# Side-chain chemistry at an antibody interface with a heavy-metal-associated domain

A surface that mixes acidic, amide and nonpolar side chains poses a difficult problem for a binder, which must cover the hydrocarbon while compensating any polar groups it shields from water. The target here, a heavy-metal-associated domain-containing protein from Eubacteriales, presented such a surface along its helices and adjoining loops. All structures and binding outcomes below were computational predictions, not laboratory measurements.

Target sequence: MNQVHYNVSGLINNPVKTQVKNVLEEIDGVQKVNIDLGRSTVEVHYNDPADDCSIRNAIEHVGCKVND

Starting antibody Fv: VH: EVKLQESGPGLVAPSQSLSITCTVSGFDVKYQHVNWVRQPPGKGLEWLGMIDADGEKTYNSALKSRLSISKDNSKSQVFLKMNSLQTDDTARYYCARRYLSPGGERGAYWGQGTSVTVSS VL: DIELTQSPASLAVSLGQRATISCRASKSVKLLDANRLFWYQQKPGQPPKLLIYLASKRASGVPDRFWGSGSGTDFTLNIHPVEEEDAATYYCQHDLLNPRTFGAGTKLEIK

Modelled complex:
């Protein structure tokens, strides 16, 4: 079990949160998605075949930006 | 291989309830969302609702009072229930999900649909 | 609710020519910088197949003769060159808000 915890710009409202949750639930291997609008964070628990790169890219395709 | 298969009653009398089961394989409904869509004969597609990984449901607002979506993660099944059926609820009912591949490409998986006719 | 109006309702196009299908939304379907607009193809007796996501991106396995364009409220699906297997009904859909409305569809015939 792997996990990532990102700071994410663009988590401005519930519609964006919903879109991020939806796109992450489209990735095989993603198991848990925690999105905190107040802290602007996304936490993802995952196994193969999901990886950090595909999760990051998915979040950014919503229109958000993943900050290191 | 990802597969979704709808199973329903075929013929239902007006005013009765409809129950349809979507049985899935190749992915886990515990972690993935599922949508319901219907299509009346010769007509277009109508989104009915969805259930997400956490069991949160959203519904087509026009039908919300008559719809219920639920799931059983251990059986790999998602359920659609609709009350107070009328003849204009005659349609093919689909379950579906969108996916994102490791290569970053997107697609969708749909069941073949199950035909439901509402008639006396 | 956001209504999607497709035009034309049907069209007939010769092999090798361009088909252009329009989808107009009653409200903008843009969230952040992403247009929440999708195109599906449905052949008779089959479930729909995703062609285009986020207005302009091709789904898995979709040939590059299909492409989408537009932003906000006005979108197009283009098919060029049109081939025999493209005879189908095409639907736009948004997923910005519930209900995730489909357009009424555009039937493409090969003449």
């Amino acid at each position: 079990m792997n996990q990532v915890h990102y700071n994410v710009s663009g988590l401005i409202n519930n519609p964006v949160k919903t879109q991020v949750k939806n796109v992450l639930e489209e990735i095989d291997g993603v198991q848990k998605v925690n999105i905190d609008l107040g802290r602007s964070t996304v936490e993802v628990h995952y196994n193969d075949p999901a990886d950090d790169c595909s999760i990051r890219n998915a979040i950014e395709h919503v229109g958000c930006k993943v900050n290191d | 291989e990802v597969k979704l298969q709808e199973s329903g009653p075929g013929l239902v009398a007006p005013s009765q309830s409809l129950s349809i089961t979507c049985t899935v394989s190749g992915f886990d409904v515990k972690y993935q969302h599922v949508n319901w869509v219907r299509q009346p004969p010769g007509k277009g597609l109508e989104w009915l609702g969805m259930i997400d990984a956490d069991g949160e449901k959203t519904y087509n607002s026009a039908l919300k009072s008559r719809l219920s979506i639920s799931k059983d993660n251990s059986k790999s099944q998602v359920f659609l229930k609709m009350n107070s059926l009328q003849t204009d609820d005659t349609a093919r009912y689909y379950c579906a999900r969108r996916y994102l591949s490791p290569g970053g490409e997107r697609g969708a998986y749909w069941g073949q649909g199950t035909s439901v006719t509402v008639s006396s | 609710d956001i209504e999607l109006t497709q035009s034309p309702a049907s069209l007939a196009v010769s092999l090798g020519q361009r088909a252009t299908i329009s989808c107009r939304a009653s409200k903008s379907v843009k969230l952040l910088d992403a247009n929440r607009l999708f195109w599906y193809q449905q052949k008779p007796g089959q479930p729909p197949k995703l062609l285009i996501y986020l207005a302009s991106k091709r789904a898995s396995g979709v040939p590059d003769r299909f492409w989408g364009s537009g932003s906000g409220t006005d979108f197009t699906l283009n098919i060029h060159p049109v081939e025999e297997e493209d005879a189908a009904t095409y639907y736009c859909q948004h997923d910005l808000l519930n209900p995730r409305t489909f357009g009424a569809g555009t039937k493409l015939e090969i003449k």

Numbering runs sequentially along each chain rather than following an antibody convention. Binder residues are labelled heavy-chain or light-chain. Each step edited the incumbent, the best design up to that point, and was compared with it.

## 1. Heavy-chain R98->N

Heavy-chain R98, in CDR-H3, lay against target E26 and formed a salt bridge with it. Replacement by asparagine was computed to be unfavorable and was discarded. The asparagine still touched E26, but a short, neutral side chain probably complemented this acidic region less well than a long, cationic one.

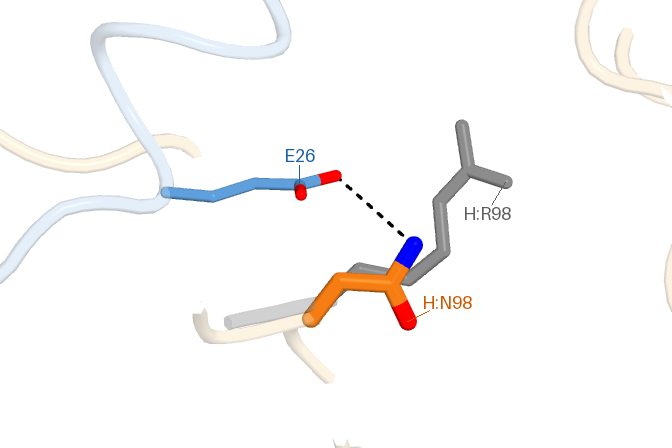
Heavy-chain R98->N beside target E26, with the old side chain in gray, the new one in orange and the target in blue. Dashes in these pictures mark polar contacts in a single prediction; the text follows the consensus of the predictions, so the two can differ.

## 2. Light-chain D95->E

Light-chain D95, in CDR-L3, hydrogen-bonded to target Q19 through its backbone. With glutamate there, the modelled interface deteriorated, and the aspartate was retained. The backbone bond survived, but the longer side chain brought its carboxylate close to target E26, suggesting electrostatic repulsion.

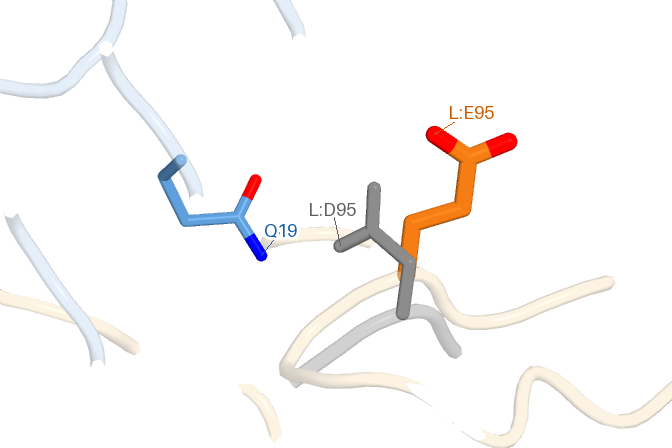
Light-chain D95->E with target Q19.

## 3. Light-chain L96->I

The neighbouring light-chain L96 only grazed target Q19. Isoleucine made no appreciable difference to predicted binding and was not adopted. It formed a backbone hydrogen bond to Q19, a contact that requires no particular side chain.

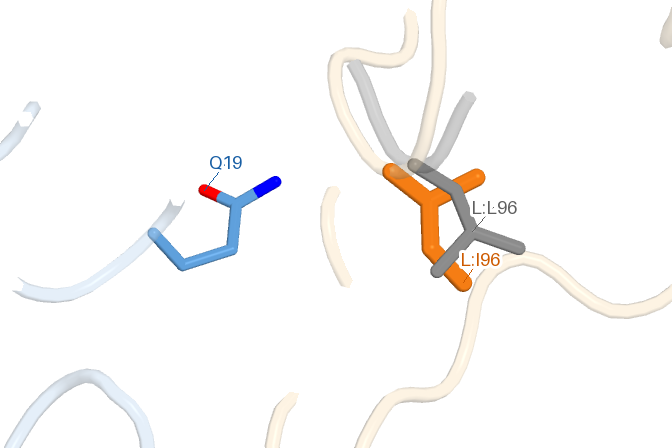
Light-chain L96->I with target Q19.

## 4. Light-chain L32->H

Light-chain L32, in CDR-L1, rested on a largely nonpolar patch comprising target I12, V16, G63 and C64. Histidine was expected to hurt binding, so the incumbent stood.

The new residue left V16, kept the other contacts, and reached target G10, hydrogen-bonding to its backbone. Further hydrogen bonds appeared from heavy-chain H33 to the target N22 backbone, and from heavy-chain R106 and light-chain R36 to target H61. These additions apparently failed to compensate for placing a polar ring on a nonpolar patch.

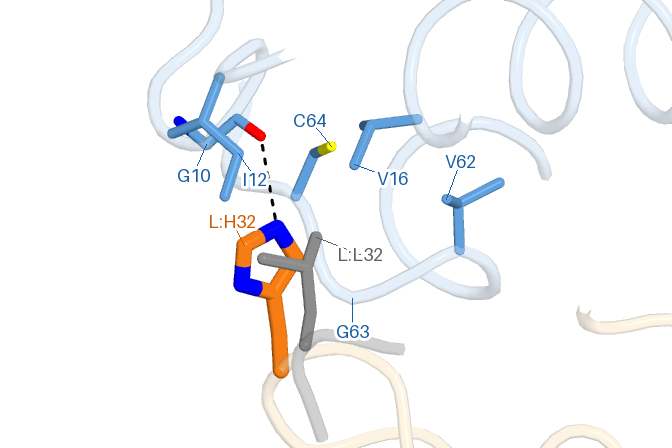
Light-chain L32->H among target G10, I12, V16, V62, G63 and C64.

## 5. Light-chain L32->I

The same leucine, spanning target I12, V16, G63 and C64, was next exchanged for its isomer. This edit was computed to be unfavorable and was dropped. Isoleucine touched G10, V16 and G63 but missed I12 and C64. Branching nearer the backbone may have fitted the patch less well in this version of the interface.

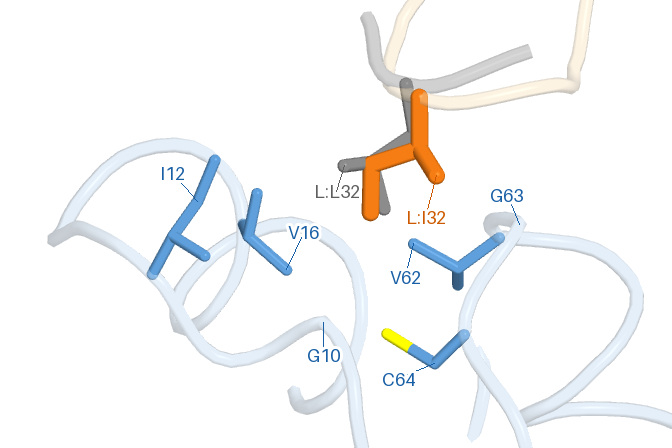
Light-chain L32->I among target G10, I12, V16, V62, G63 and C64.

## 6. Heavy-chain H33->I

Heavy-chain H33, in CDR-H1, sat against target E25 and E26. The modelled interface improved with isoleucine, and this design became the incumbent.

The new side chain contacted target N22 and E25, while light-chain L32 lost touch with target C64. Even polar residues expose methylene groups, and isoleucine plausibly covered these without burying an imidazole that lacked a hydrogen-bonding partner on the target.

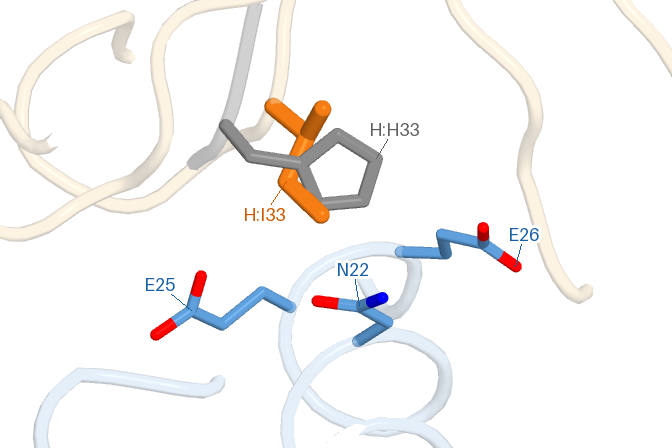
Heavy-chain H33->I beside target N22, E25 and E26.

## 7. Heavy-chain R106->W

Heavy-chain R106, in CDR-H3, formed a salt bridge with target E26. Tryptophan in its place was expected to help and was carried forward.

The indole lay against target V23 and H61 and hydrogen-bonded to E26, although heavy-chain R97 lost its bond to the E26 backbone. Tryptophan probably suited this location because it could cover a broad surface while still offering the glutamate a hydrogen-bond donor.

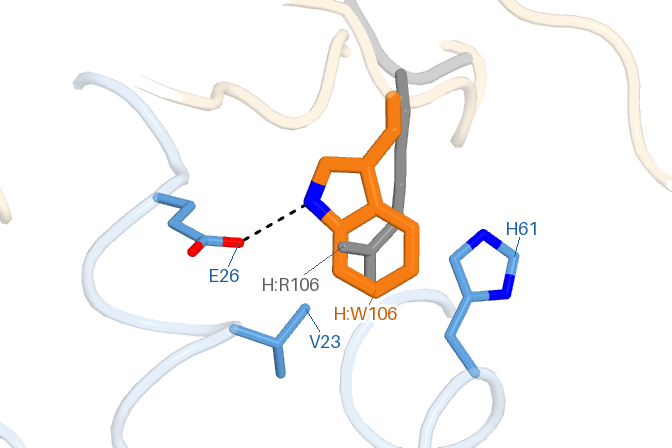
Heavy-chain R106->W with target V23, E26 and H61.

## 8. Heavy-chain L100->F and light-chain A34->V

Heavy-chain L100, in CDR-H3, contacted target I27, A58 and H61 and made a main-chain hydrogen bond with E26. Light-chain A34, in CDR-L1, only brushed target H61 and V62. Enlarging both was computed to be favorable, and both edits entered the incumbent.

Phenylalanine preserved the leucine's interactions and extended across target V23, E26 and N57, while valine settled against V62. Heavy-chain R97 recovered its bond to the E26 backbone, and the light-chain L96 backbone bonded to target Q19. Light-chain L31 and L54 lost contact with Q19 and H61, respectively. Fuller nonpolar packing was the likely benefit, but neither edit could be credited alone.

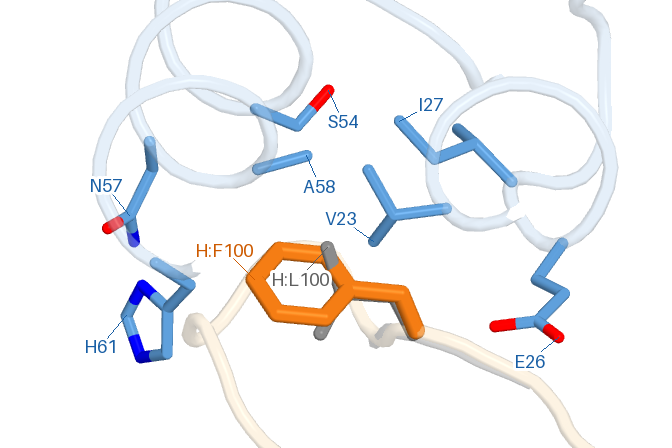
Heavy-chain L100->F among target V23, E26, I27, S54, N57, A58 and H61.

## 9. Light-chain L96->Y

Light-chain L96 now engaged target Q19 through a backbone hydrogen bond. Tyrosine was computed to be about neutral and was not retained. The bond persisted, light-chain L31 returned to Q19, and light-chain L32 parted from target C64. The aromatic ring found no partner of its own, which probably explained its lack of effect.

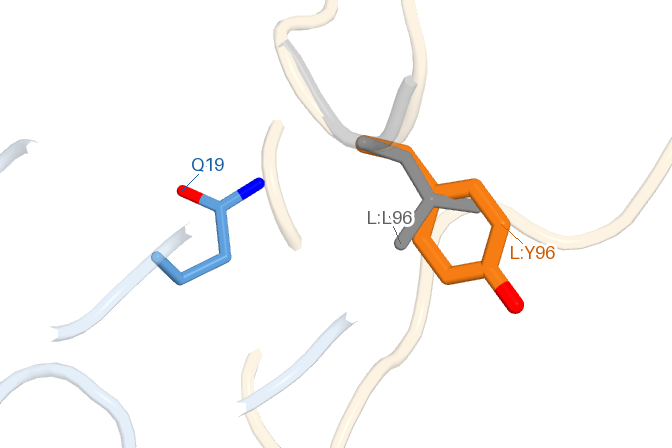
Light-chain L96->Y with target Q19.

## 10. Heavy-chain Y99->K

Heavy-chain Y99, in CDR-H3, made only marginal contact with target E26. Lysine left the modelled interface about as good as before, and the incumbent was unchanged.

A salt bridge to target D28 appeared, and heavy-chain Q32 came against E26. However, heavy-chain R97 lost its bond to the E26 backbone, and heavy-chain W106 lost contact with target H61. These gains and losses may have cancelled.

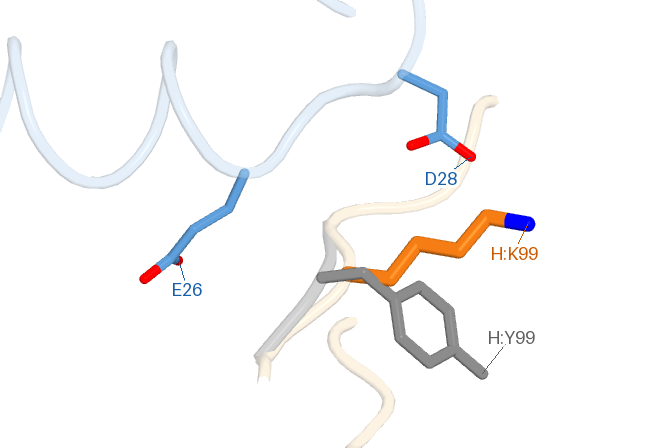
Heavy-chain Y99->K near target E26 and D28.

## 11. Heavy-chain Q32->R and F100->L

Heavy-chain Q32, in CDR-H1, hydrogen-bonded to the backbone of target I27. Heavy-chain F100 covered target V23, E26, I27, N57, A58 and H61. Together, the two edits were expected neither to help nor to hurt, and neither was kept.

Arginine bonded to the backbones of target E25, I27 and V30 and formed a salt bridge with D28. Leucine kept the main-chain bond to E26 but otherwise touched only I27 and A58. The heavy-chain R97 bond to E26 and the light-chain L32 contact with C64 also disappeared. Polar gains may have offset reduced packing, or both edits may have mattered little.

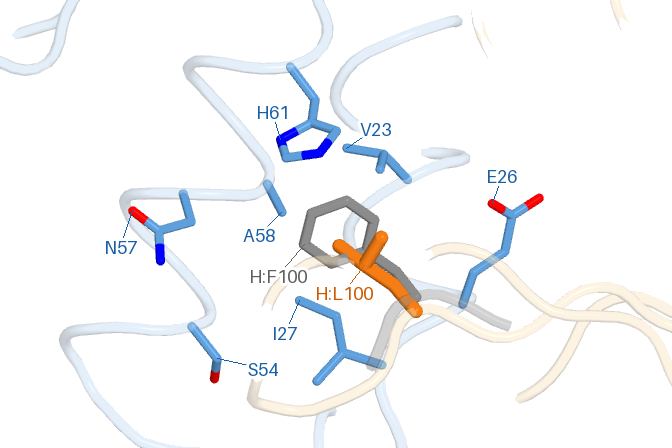
Heavy-chain F100->L among target V23, E26, I27, S54, N57, A58 and H61.

## 12. Heavy-chain D54->L

Heavy-chain D54, in CDR-H2, formed a salt bridge with target K21 but also lay near the like-charged E25. Predicted binding scarcely changed with leucine, so the aspartate stayed. Leucine made no persistent target contact, and light-chain L32 again left C64. Removing an attraction and a repulsion together probably had little net effect.

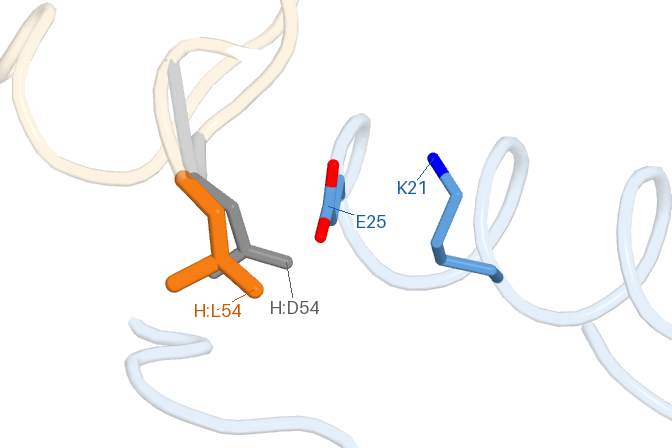
Heavy-chain D54->L near target K21 and E25.

## 13. Heavy-chain R98->K

Heavy-chain R98 still lay against target E26 and paired with its charge. Lysine was computed to be roughly equivalent and was not adopted.

It maintained contact with E26 without the salt bridge, while light-chain L32 lost C64. Since asparagine had also lacked the bridge and fared worse, length or positive charge may have mattered more than the specific ion pair. The intervening edits made that comparison uncertain.

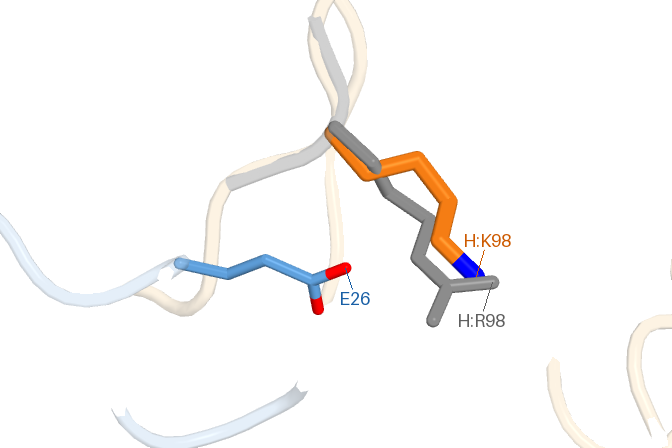
Heavy-chain R98->K beside target E26.

## 14. Light-chain L32->I

In the current incumbent, light-chain L32 touched target G10, I12, V16, G63 and C64. On this background the modelled interface held level with isoleucine, and leucine remained in place.

Isoleucine reached only V16 and G63, while light-chain L31 regained target Q19. The contacts did not explain why the penalty of step 5 had vanished, although a better-packed interface elsewhere may have made this position more forgiving.

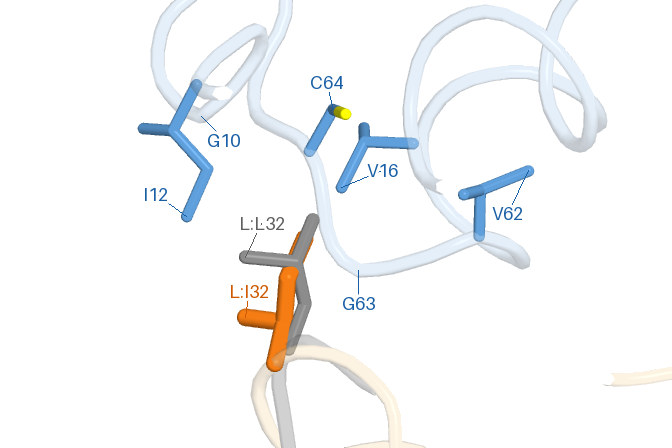
Light-chain L32->I among target G10, I12, V16, V62, G63 and C64.

## 15. Heavy-chain D52->N

Heavy-chain D52, in CDR-H2, formed a salt bridge with target K21 while sitting close to E25. Conversion to the amide had little computed effect and was not carried forward. Asparagine only skimmed both residues. As in step 12, the lost attraction was plausibly balanced by relief from repulsion.

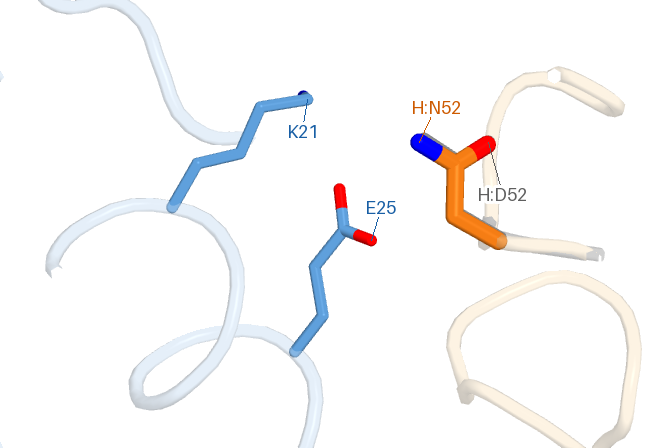
Heavy-chain D52->N near target K21 and E25.

## 16. Heavy-chain G104->N

Heavy-chain G104, in CDR-H3, made a backbone hydrogen bond to target H61. Asparagine was expected to bind about equally well, and the incumbent stood. It preserved that bond and both touched and hydrogen-bonded to target N57, while light-chain L32 lost C64. The new bond may have offered little over the amides' interactions with water.

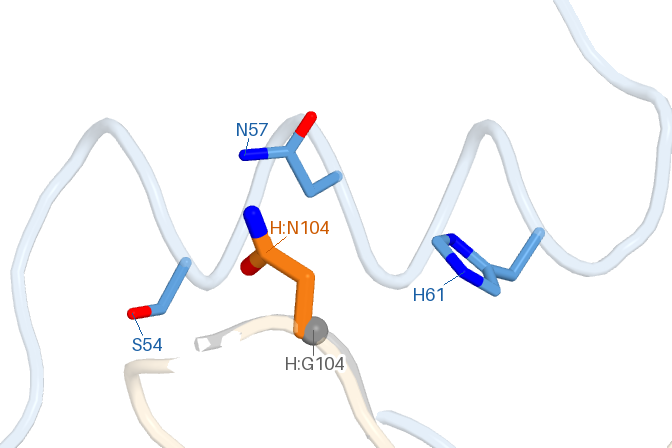
Heavy-chain G104->N near target S54, N57 and H61.

## 17. Heavy-chain R97->K

Heavy-chain R97, in CDR-H3, bonded to the backbone of target E26 and formed a salt bridge with D28. The modelled interface neither improved nor deteriorated with lysine, which was set aside. Lysine had no stable contact with the target, although heavy-chain Q32 gained a bond to the E25 backbone. The arginine's specific interactions therefore seemed dispensable or readily compensated.

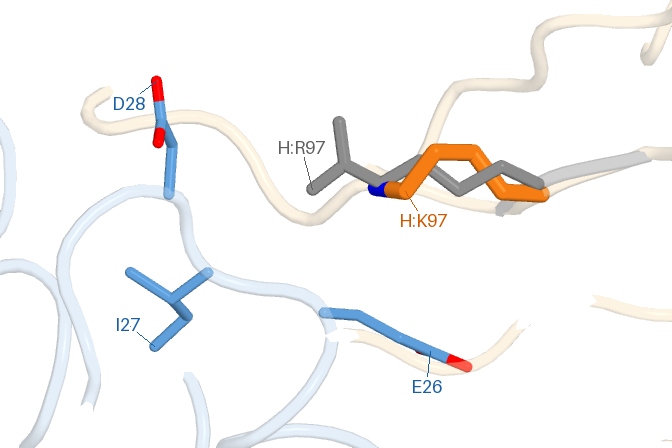
Heavy-chain R97->K near target E26, I27 and D28.

## 18. Light-chain L96->E

Light-chain L96 contributed its backbone hydrogen bond to target Q19. Glutamate was computed to be essentially neutral and was not kept. It made only slight contact with Q19, while light-chain L31 returned to that residue and heavy-chain I33 formed a main-chain bond with target E25. Tolerance of aliphatic, aromatic and acidic replacements suggested that this side chain contributed little.

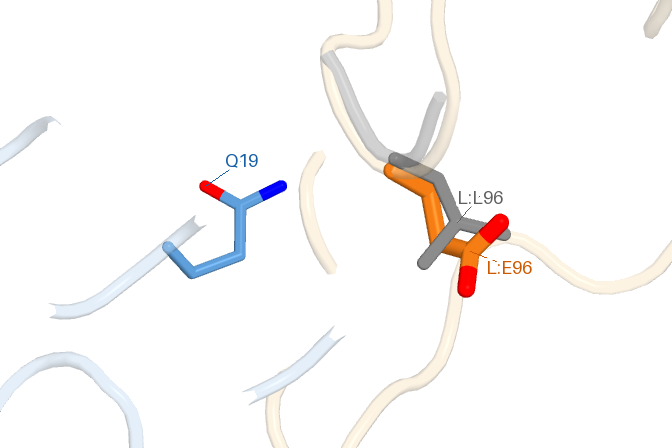
Light-chain L96->E with target Q19.

## The resulting design and the preferences of the site

The best design overall was that of step 8, carrying heavy-chain H33->I, L100->F and R106->W with light-chain A34->V. Its interface was predicted with confidence, and its computed binding was far better than that of the starting antibody.

Final Fv: VH: EVKLQESGPGLVAPSQSLSITCTVSGFDVKYQIVNWVRQPPGKGLEWLGMIDADGEKTYNSALKSRLSISKDNSKSQVFLKMNSLQTDDTARYYCARRYFSPGGEWGAYWGQGTSVTVSS VL: DIELTQSPASLAVSLGQRATISCRASKSVKLLDVNRLFWYQQKPGQPPKLLIYLASKRASGVPDRFWGSGSGTDFTLNIHPVEEEDAATYYCQHDLLNPRTFGAGTKLEIK

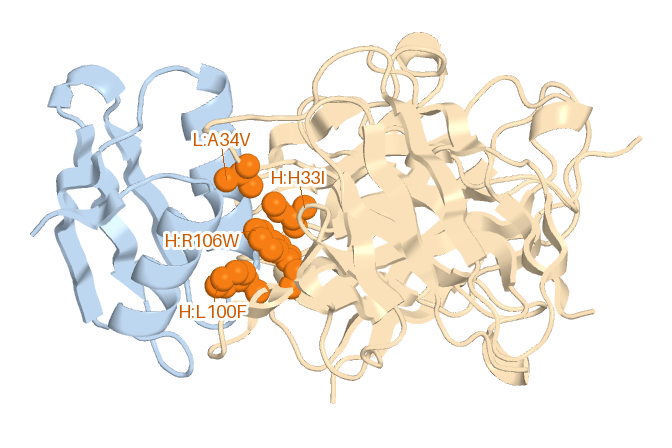
The final complex, with the target in pale blue, the binder in pale orange and the side chains that differ from the start as orange spheres.

The predictions chiefly favored nonpolar coverage of the target's helices. Heavy-chain 33 was best served by an aliphatic side chain against N22 and E25, and heavy-chain 106 by an aromatic donor that covered V23 and H61 while bonding to E26. Phenylalanine at heavy-chain 100, between the helices, and valine at light-chain 34, against V62, were favored as a pair. Leucine at light-chain 32 was never bettered on the patch formed by I12, V16, G63 and C64.

Around the acidic E26, the predictions favored a long, basic residue at heavy-chain 98. They were largely indifferent to the replacements tried at heavy-chain 52, 54, 97, 99 and 104 and at light-chain 96, so additional hydrogen bonds or salt bridges were a poor guide to improvement. They argued against a short, neutral residue at heavy-chain 98, a polar ring at light-chain 32, and a longer acid at light-chain 95 that brought negative charge toward target E26.